The target is a bacterial peroxiredoxin.

Target sequence: MTQTSSSVAGAGAAGLRGKKLGVLLATAPASSNFAPVVALLSTALEEGLSVYLYCIDDGVRCAGTAELQALKARGLNLFACAYGAHRRHIAVDETAAFSGLTVVSDLIAGTDTFIAFT

Starting binder: MKNLEILFESKAKILAFDDDEDEGKFTLMSKKNKKVYNVIITDDGDIYFKDADEDEYIKFDGDDIEDDDEDLKAIKDAKKLYKFIKEGFLELIQ

The predicted pose of the binder on its target:
């Protein structure tokens, strides 16, 4: 039975709370990467991490999904490649912070850990 | 959860990952000195690596690692990271 009390009483990894996780997603929603990434991000948010996702290449198509928008509402910092959106005729809007590749280098340098799904 | 802790305890960041049929391919950055490696993990669990700016892969022998060799520890962690991706991710989505 999972301990689901108020998520604060040391049920998670107390040493991780407040740490920064960076994730890069380069593949489309239909890719086998998508569900694991959503689960990873959801778990990280539950553990109290600061969570950042950058969607690049075909991953830009993930930004507007219901799954990622729900995570955004839970505090996910969601970025998407503006150039990738332009090439794919995806409207730049409020679904994500559309930006350039310098955000990727900033996330790699500024997070406590980082993992790319390509 | 312990799978998430693997990412934070690792000595490496994963800059690229490609899991082709029989092997996992990583681009790893050492958290300590930011040095970048290309790493291949075979289905048999063998690790091959090279500095990103070199051409030839070397087979990794984790049994002979000195405790103070942080770069080799980062490469050794690729095996735990590969296991996390192949096994831990699947548990997360269940």
């Amino acid at each position: 039975m999972t301990q689901t009390s108020s998520s604060v009483a040391g049920a998670g990894a107390a040493g991780l709370r407040g740490k920064k996780l960076g994730v890069l997603l380069a593949t489309a929603p239909a890719s086998s990467n998508f569900a694991p990434v959503v689960a990873l991000l959801s778990t990280a948010l539950e553990e109290g991490l600061s969570v950042y996702l950058y969607c690049i290449d075909d991953g830009v198509r993930c930004a507007g999904t219901a799954e990622l928008q729900a995570l955004k509402a839970r505090g996910l910092n969601l970025f998407a490649c503006a150039y990738g959106a332009h090439r794919r005729h995806i409207a730049v809007d409020e679904t994500a912070a559309f930006s350039g590749l310098t955000v990727v280098s900033d996330l790699i340098a500024g997070t406590d850990t980082f993992i790319a799904f390509t | 959860m312990k799978n998430l802790e693997i990412l934070f305890e690792s000595k490496a960041k994963i800059l690229a990952f490609d899991d082709d049929e029989d092997e996992g391919k990583f681009t790893l950055m050492s958290k300590k000195n930011k040095k970048v490696y290309n790493v291949i993990i075979t289905d048999d669990g063998d690790i091959y690596f090279k500095d990103a700016d070199e051409d030839e892969y070397i087979k990794f022998d984790g049994d002979d690692i000195e405790d103070d060799d942080e770069d080799l520890k980062a490469i050794k962690d690729a095996k735990k990271l590969y296991k996390f991706i192949k096994e831990g991710f699947l548990e997360l989505i269940q």

All structures here are modeled, so every effect on binding is a prediction rather than a measurement.

## Mutant 1

What does K31→E/I93→L do to the starting binder?

Predicted binding is weaker, so the starting design remains the baseline. Binder K31 rests against target T113 and hydrogen-bonds to it, whereas E31 makes no lasting contact. L93 keeps the isoleucine's contact with target A39 and adds A35, but binder L4 and F8 lose some hydrophobic packing. Losing the lysine's hydrogen bond may contribute, though neither edit is tested alone.

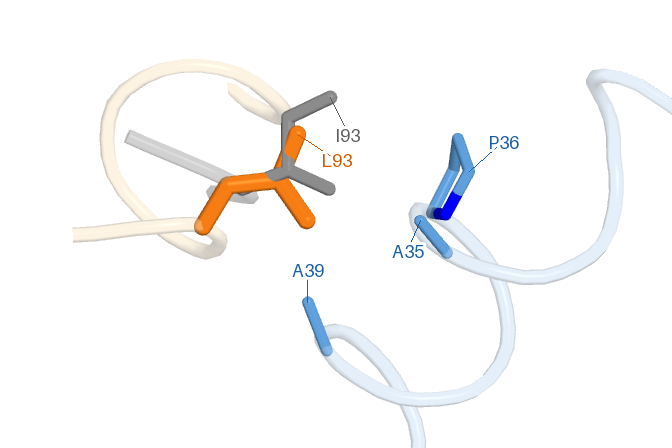
I93→L beside target A35, P36 and A39, with the old side chain gray, the new one orange and target residues blue. Dashes in these pictures mark polar contacts in a single prediction; the discussion ignores those that don't recur across predictions.

## Mutant 2

How does K13→I/L92→W fare?

Computed binding goes down. Binder K13 hydrogen-bonds to the backbone of target I108 and T111. Isoleucine still lies against target T113 and F114, but its side chain cannot donate those bonds, and binder K31 also loses its bond to T113. W92 touches target A39 as well as L40, apparently too little to compensate.

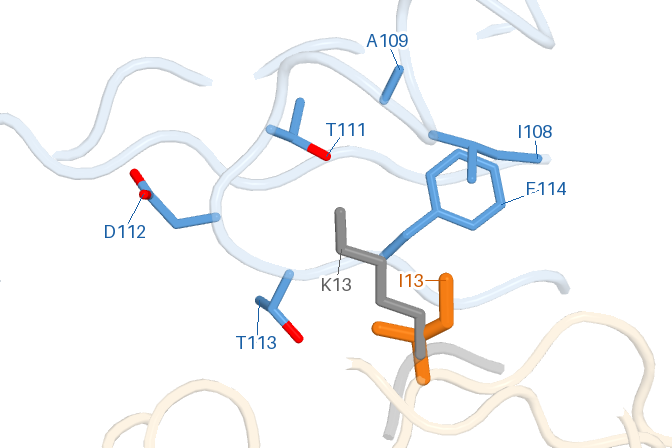
K13→I near target I108, T111, T113 and F114.

## Mutant 3

What happens with K13→R/I14→L?

Predicted binding is much weaker, and the binder can no longer be placed reliably on the target. In the baseline, binder I14 pairs its backbone with target F114 and A116 while its side chain meets I115. Both edits look conservative, but leucine favors a strand less than isoleucine does, and arginine's broad tip may not fit where lysine bonds to the target backbone.

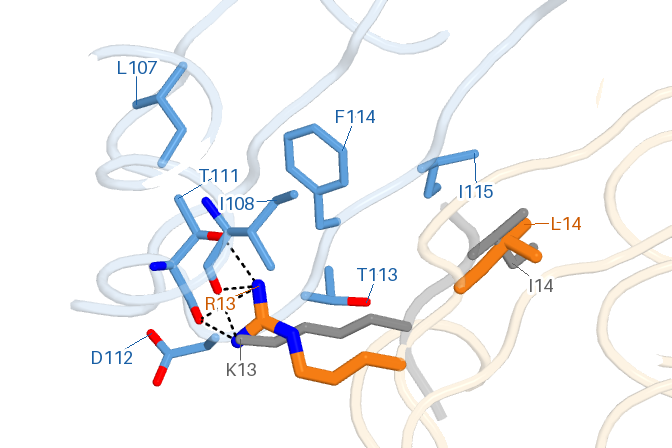
K13→R/I14→L with target I108 and T111 through I115.

## Mutant 4

How does the binder respond to F8→Y/I93→W?

The pair is predicted to impair binding severely, leaving no trustworthy model of the new contacts. Binder F8 normally nestles among target L16, L21 and L49, bordered by K19, K20, D112 and T113. Tyrosine's hydroxyl could be costly to bury there, or tryptophan could be too bulky where binder I93 meets target A39.

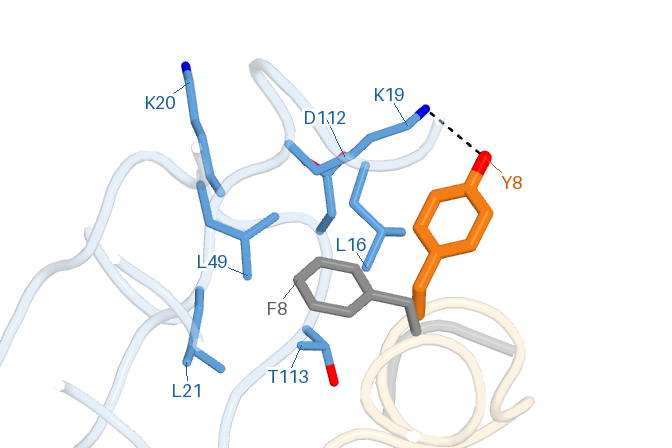
F8→Y among target L16, K19, K20, L21, L49, D112 and T113.

## Mutant 5

What is the effect of F8→L/K13→P?

Computed binding drops sharply, and the binder's position becomes uncertain. Leucine is hydrophobic but probably fills less of the pocket that binder F8 occupies. Proline cannot replace the lysine's hydrogen bonds to target I108 and T111, and its ring may distort the binder strand just before it pairs with the target.

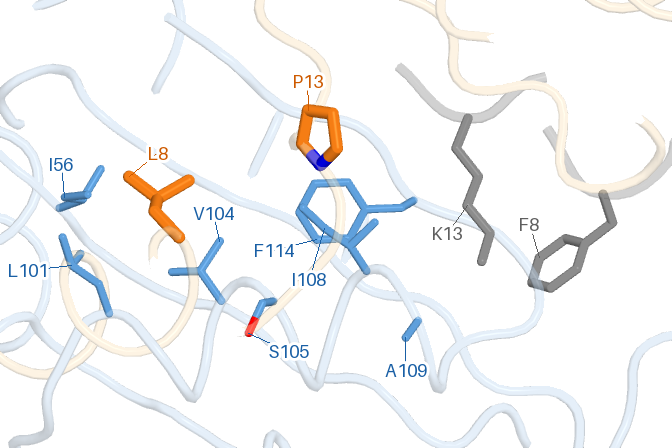
F8→L/K13→P laid onto the baseline pose, with target V104, S105, I108, A109 and F114.

## Mutant 6

Where does L4→N/F17→L lead?

It leads to far weaker predicted binding, with no dependable placement of the binder. Binder L4 sits against target L16, A44, E47 and L49, a mostly nonpolar patch that probably suits asparagine poorly. Binder F17 bonds to target T118 through its backbone, which leucine could do in principle, but losing the ring may matter too.

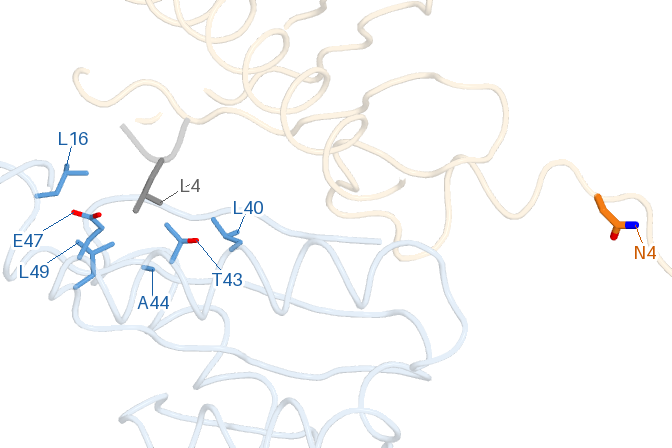
L4→N laid onto the baseline pose, near target L16, A44, E47 and L49.

## Mutant 7

What comes of L15→M/A16→L?

These edits are predicted to impair binding. Binder L15 touches target I108, whereas M15 instead forms a backbone hydrogen bond with target A116. The binder's new L16 leans on target T118, which alanine only grazed. Despite some gains elsewhere, binder M29 leaves target I108, and binder K13 loses its packing against T113 and F114. The strand seems to shift, improving its pairing at the expense of side-chain fit.

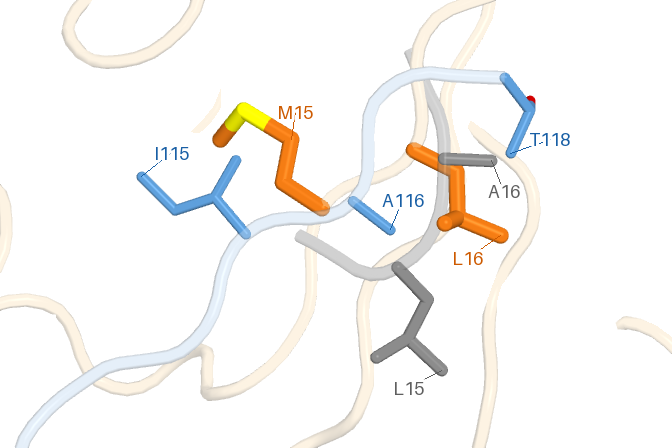
L15→M/A16→L beside target I115, A116 and T118, with the old binder laid onto the new pose.

## Mutant 8

How does F8→Q/I14→M compare with the baseline?

Predicted binding is far weaker, and the modeled complex is too uncertain to show new contacts. Glutamine offers a polar amide to the leucine-lined target pocket that held binder F8. Methionine replaces a branched, strand-favoring residue over target I115 with a flexible one. Either edit could plausibly loosen the interface.

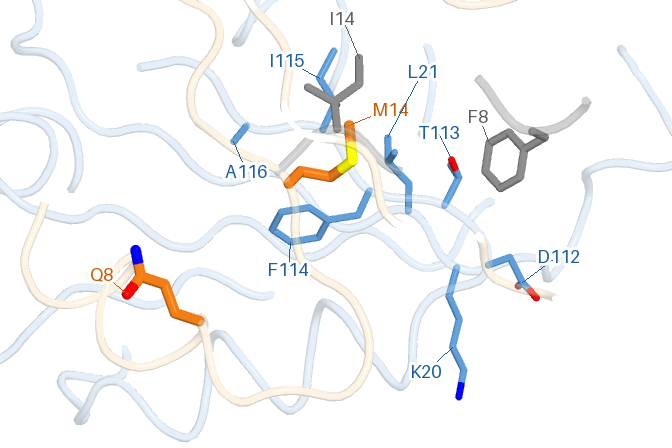
F8→Q/I14→M laid onto the baseline pose, with target K20, L21 and D112 through A116.

## Mutant 9

What does L4→S/I14→L change?

Computed binding falls steeply, and no reliable arrangement emerges. Serine is probably too small and polar to cover target L16, A44 and L49 as binder L4 does. I14→L, over target I115, also appears in mutant 3 with a similar result, which makes it suspect without isolating it.

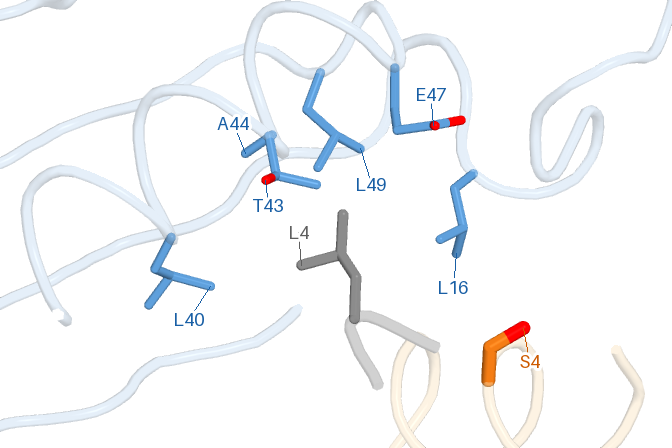
L4→S laid onto the baseline pose, near target L16, A44, E47 and L49.

## Mutant 10

What happens with E21→K/I47→V?

Predicted binding is essentially unchanged, and the edits are not kept. Neither binder position has a lasting contact with the target before or after. That likely explains why a charge reversal in a loop and a smaller side chain in a strand are tolerated.

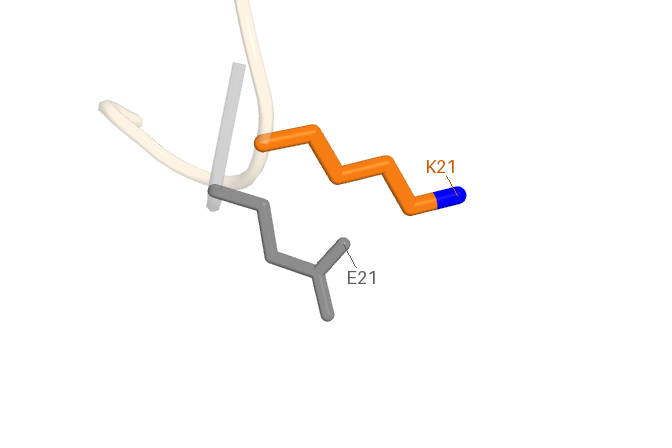
E21→K, with no target residue near enough to draw.

## Mutant 11

How does L4→F/E5→W fare?

It is predicted to impair binding greatly, and the binder's placement is unresolved. Binder L4 and E5 both touch target L16 in the baseline, with L4 also fitted against A44, E47 and L49. Two large aromatic side chains may crowd this patch and push the binder's first helix away, despite adding hydrophobic surface.

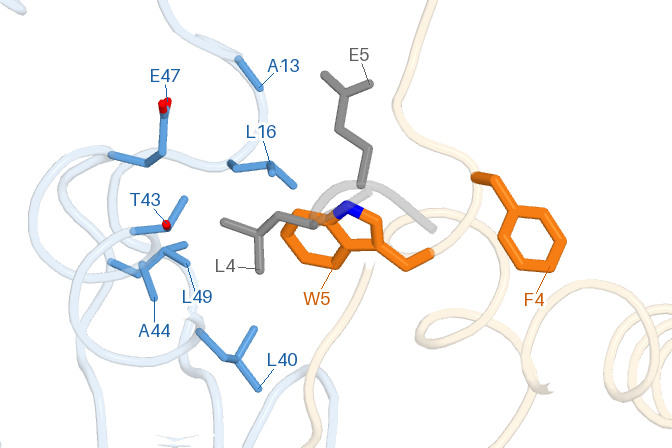
L4→F/E5→W laid onto the baseline pose, near target A13, L16, A44, E47 and L49.

## Mutant 12

What is the effect of M1→H/L15→V?

Computed binding goes down by a wide margin. Binder H1 keeps methionine's contact with target T43 and adds E47, while V15 touches target I108 just as leucine does. The contacts do not explain the loss.

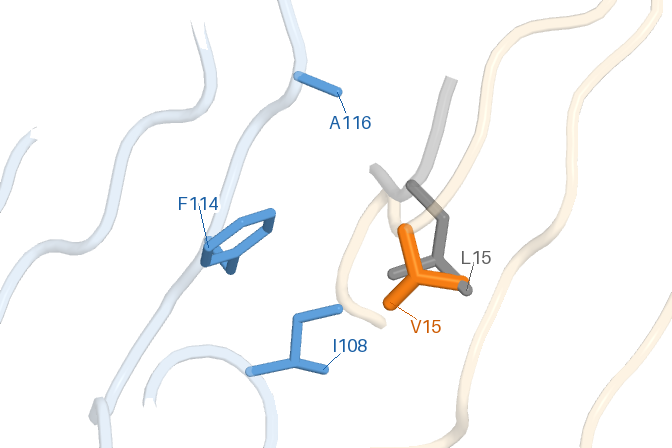
L15→V beside target I108, F114 and A116.

## Mutant 13

How does the binder respond to F89→L/I93→K?

Predicted binding is stronger, and this mutant becomes the baseline. Binder L89 reaches the same target residues as phenylalanine: P36, L40 and F117. K93 gives up target A39 and only brushes T43, while binder L92 picks up A39. A smaller residue at 89 may let the second helix settle, and lysine may suit the interface's edge, but their effects cannot be separated. Binder L4 loses target L16 and L49, as in mutant 1, so that loss alone does not seem decisive.

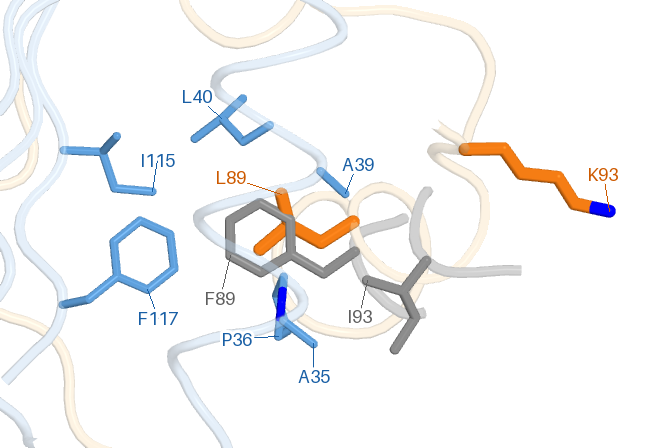
F89→L/I93→K with target A35, P36, A39, L40, I115 and F117.

## Mutant 14

What does F17→Y/D18→E do to the new baseline?

Computed binding goes down, so both edits are dropped. Binder Y17 retains the backbone hydrogen bond to target T118, and E18 just skims that residue, where aspartate had no lasting contact. Such small differences offer no clear reason for the decline.

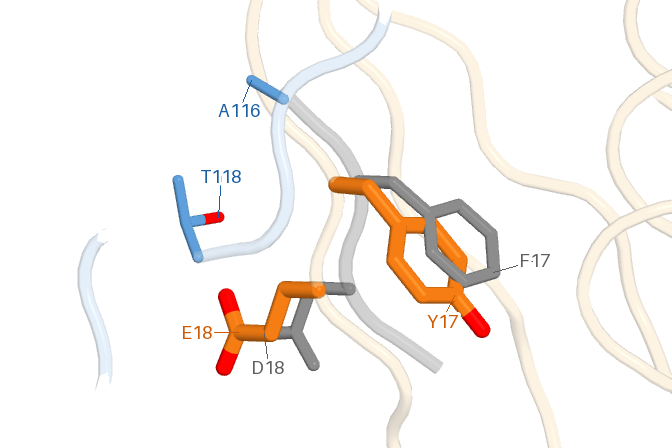
F17→Y/D18→E beside target A116 and T118.

## Mutant 15

Where does K31→T/L92→F lead?

Predicted binding becomes much weaker. Binder T31 loses the lysine's hydrogen bond and packing with target T113. F92 keeps target A39 but trades L40 and T43 for P36, while binder L89 leaves L40 and binder L4 leaves A44. Threonine is probably too short, and the aromatic ring may displace the helix. Both readings fit the declines in mutants 1 and 2.

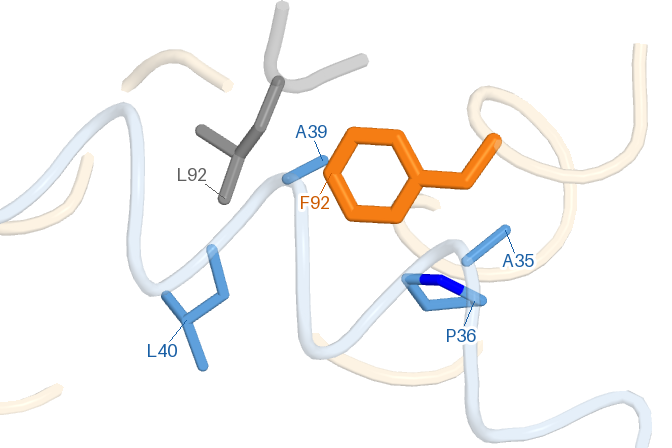
L92→F near target A35, P36, A39 and L40, with the old binder laid onto the new pose.

## Mutant 16

What comes of F17→M/K93→R?

Computed binding stays about level, and the baseline is retained. Binder M17 preserves the backbone bond to target T118 and adds contact with F117. R93 grazes target A39 where lysine grazed T43. This suggests that position 17 does not need a ring, and that either positive side chain suits position 93.

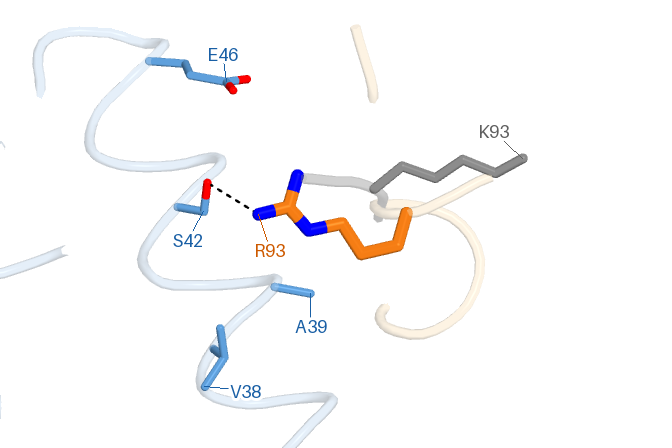
K93→R near target V38, A39, S42 and E46.

## Mutant 17

How does M1→L/L90→K compare with the baseline?

The pair is predicted to improve binding, and both edits are kept. Binder M1 has no lasting target contact in the baseline, whereas L1 lies against target A39 and L40 and hydrogen-bonds to T43 through its backbone. Binder position 90 stays off the target as either residue.

Elsewhere, binder F17 gains target I115 and F117, and L92 gains P36, while binder I85 leaves I115 and both L89 and L92 leave L40. The gain plausibly comes from L1 securing the binder's N terminus, although a contribution from K90 cannot be excluded.

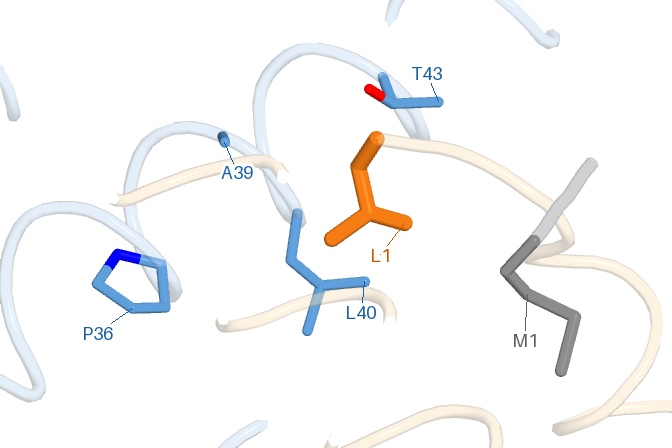
M1→L beside target P36, A39, L40 and T43, with the old binder laid onto the new pose.

## The resulting design

Which design comes out best?

Mutant 17 does, carrying M1→L/F89→L/L90→K/I93→K, and its predicted binding is far stronger than the starting design's. Its interface is modeled with confidence.

Final binder: LKNLEILFESKAKILAFDDDEDEGKFTLMSKKNKKVYNVIITDDGDIYFKDADEDEYIKFDGDDIEDDDEDLKAIKDAKKLYKFIKEGLKELKQ

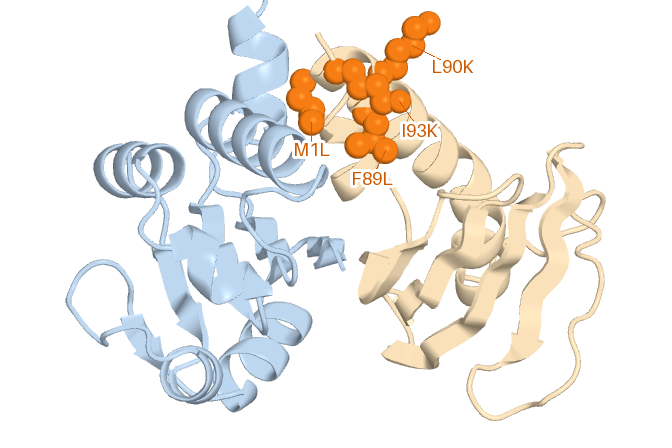
The whole final complex, with the target pale blue, the binder pale orange and side chains that differ from the start as orange spheres.

## What the target wants

What do the predictions favor in a binder?

They favor a strand paired with the target's F114 to A116 segment, flanked by hydrophobic helix faces. Binder I14 supplies the backbone pairing and a branched side chain over target I115. Binder L15 and M29 cover target I108, and F17 meets I115 and F117, with methionine apparently tolerated there. Lysines at binder positions 13 and 31 provide long hydrogen-bond donors, the first to the backbone of target I108 and T111, the second to T113.

Around that strand, the models favor phenylalanine at binder position 8, in the pocket lined by target L16, L21 and L49. They favor leucines at binder positions 1, 4, 89 and 92, along the target helix from P36 to A44. Peripheral binder positions 90 and 93 accept lysine.

Because every mutant combines two edits, the cautions are inferences. The predictions argue against replacing binder F8, K13, I14, L15 or K31, putting polar residues at position 4, or putting aromatic bulk at 4 or 92. At the center of this interface, even conservative edits accompany large losses in predicted binding.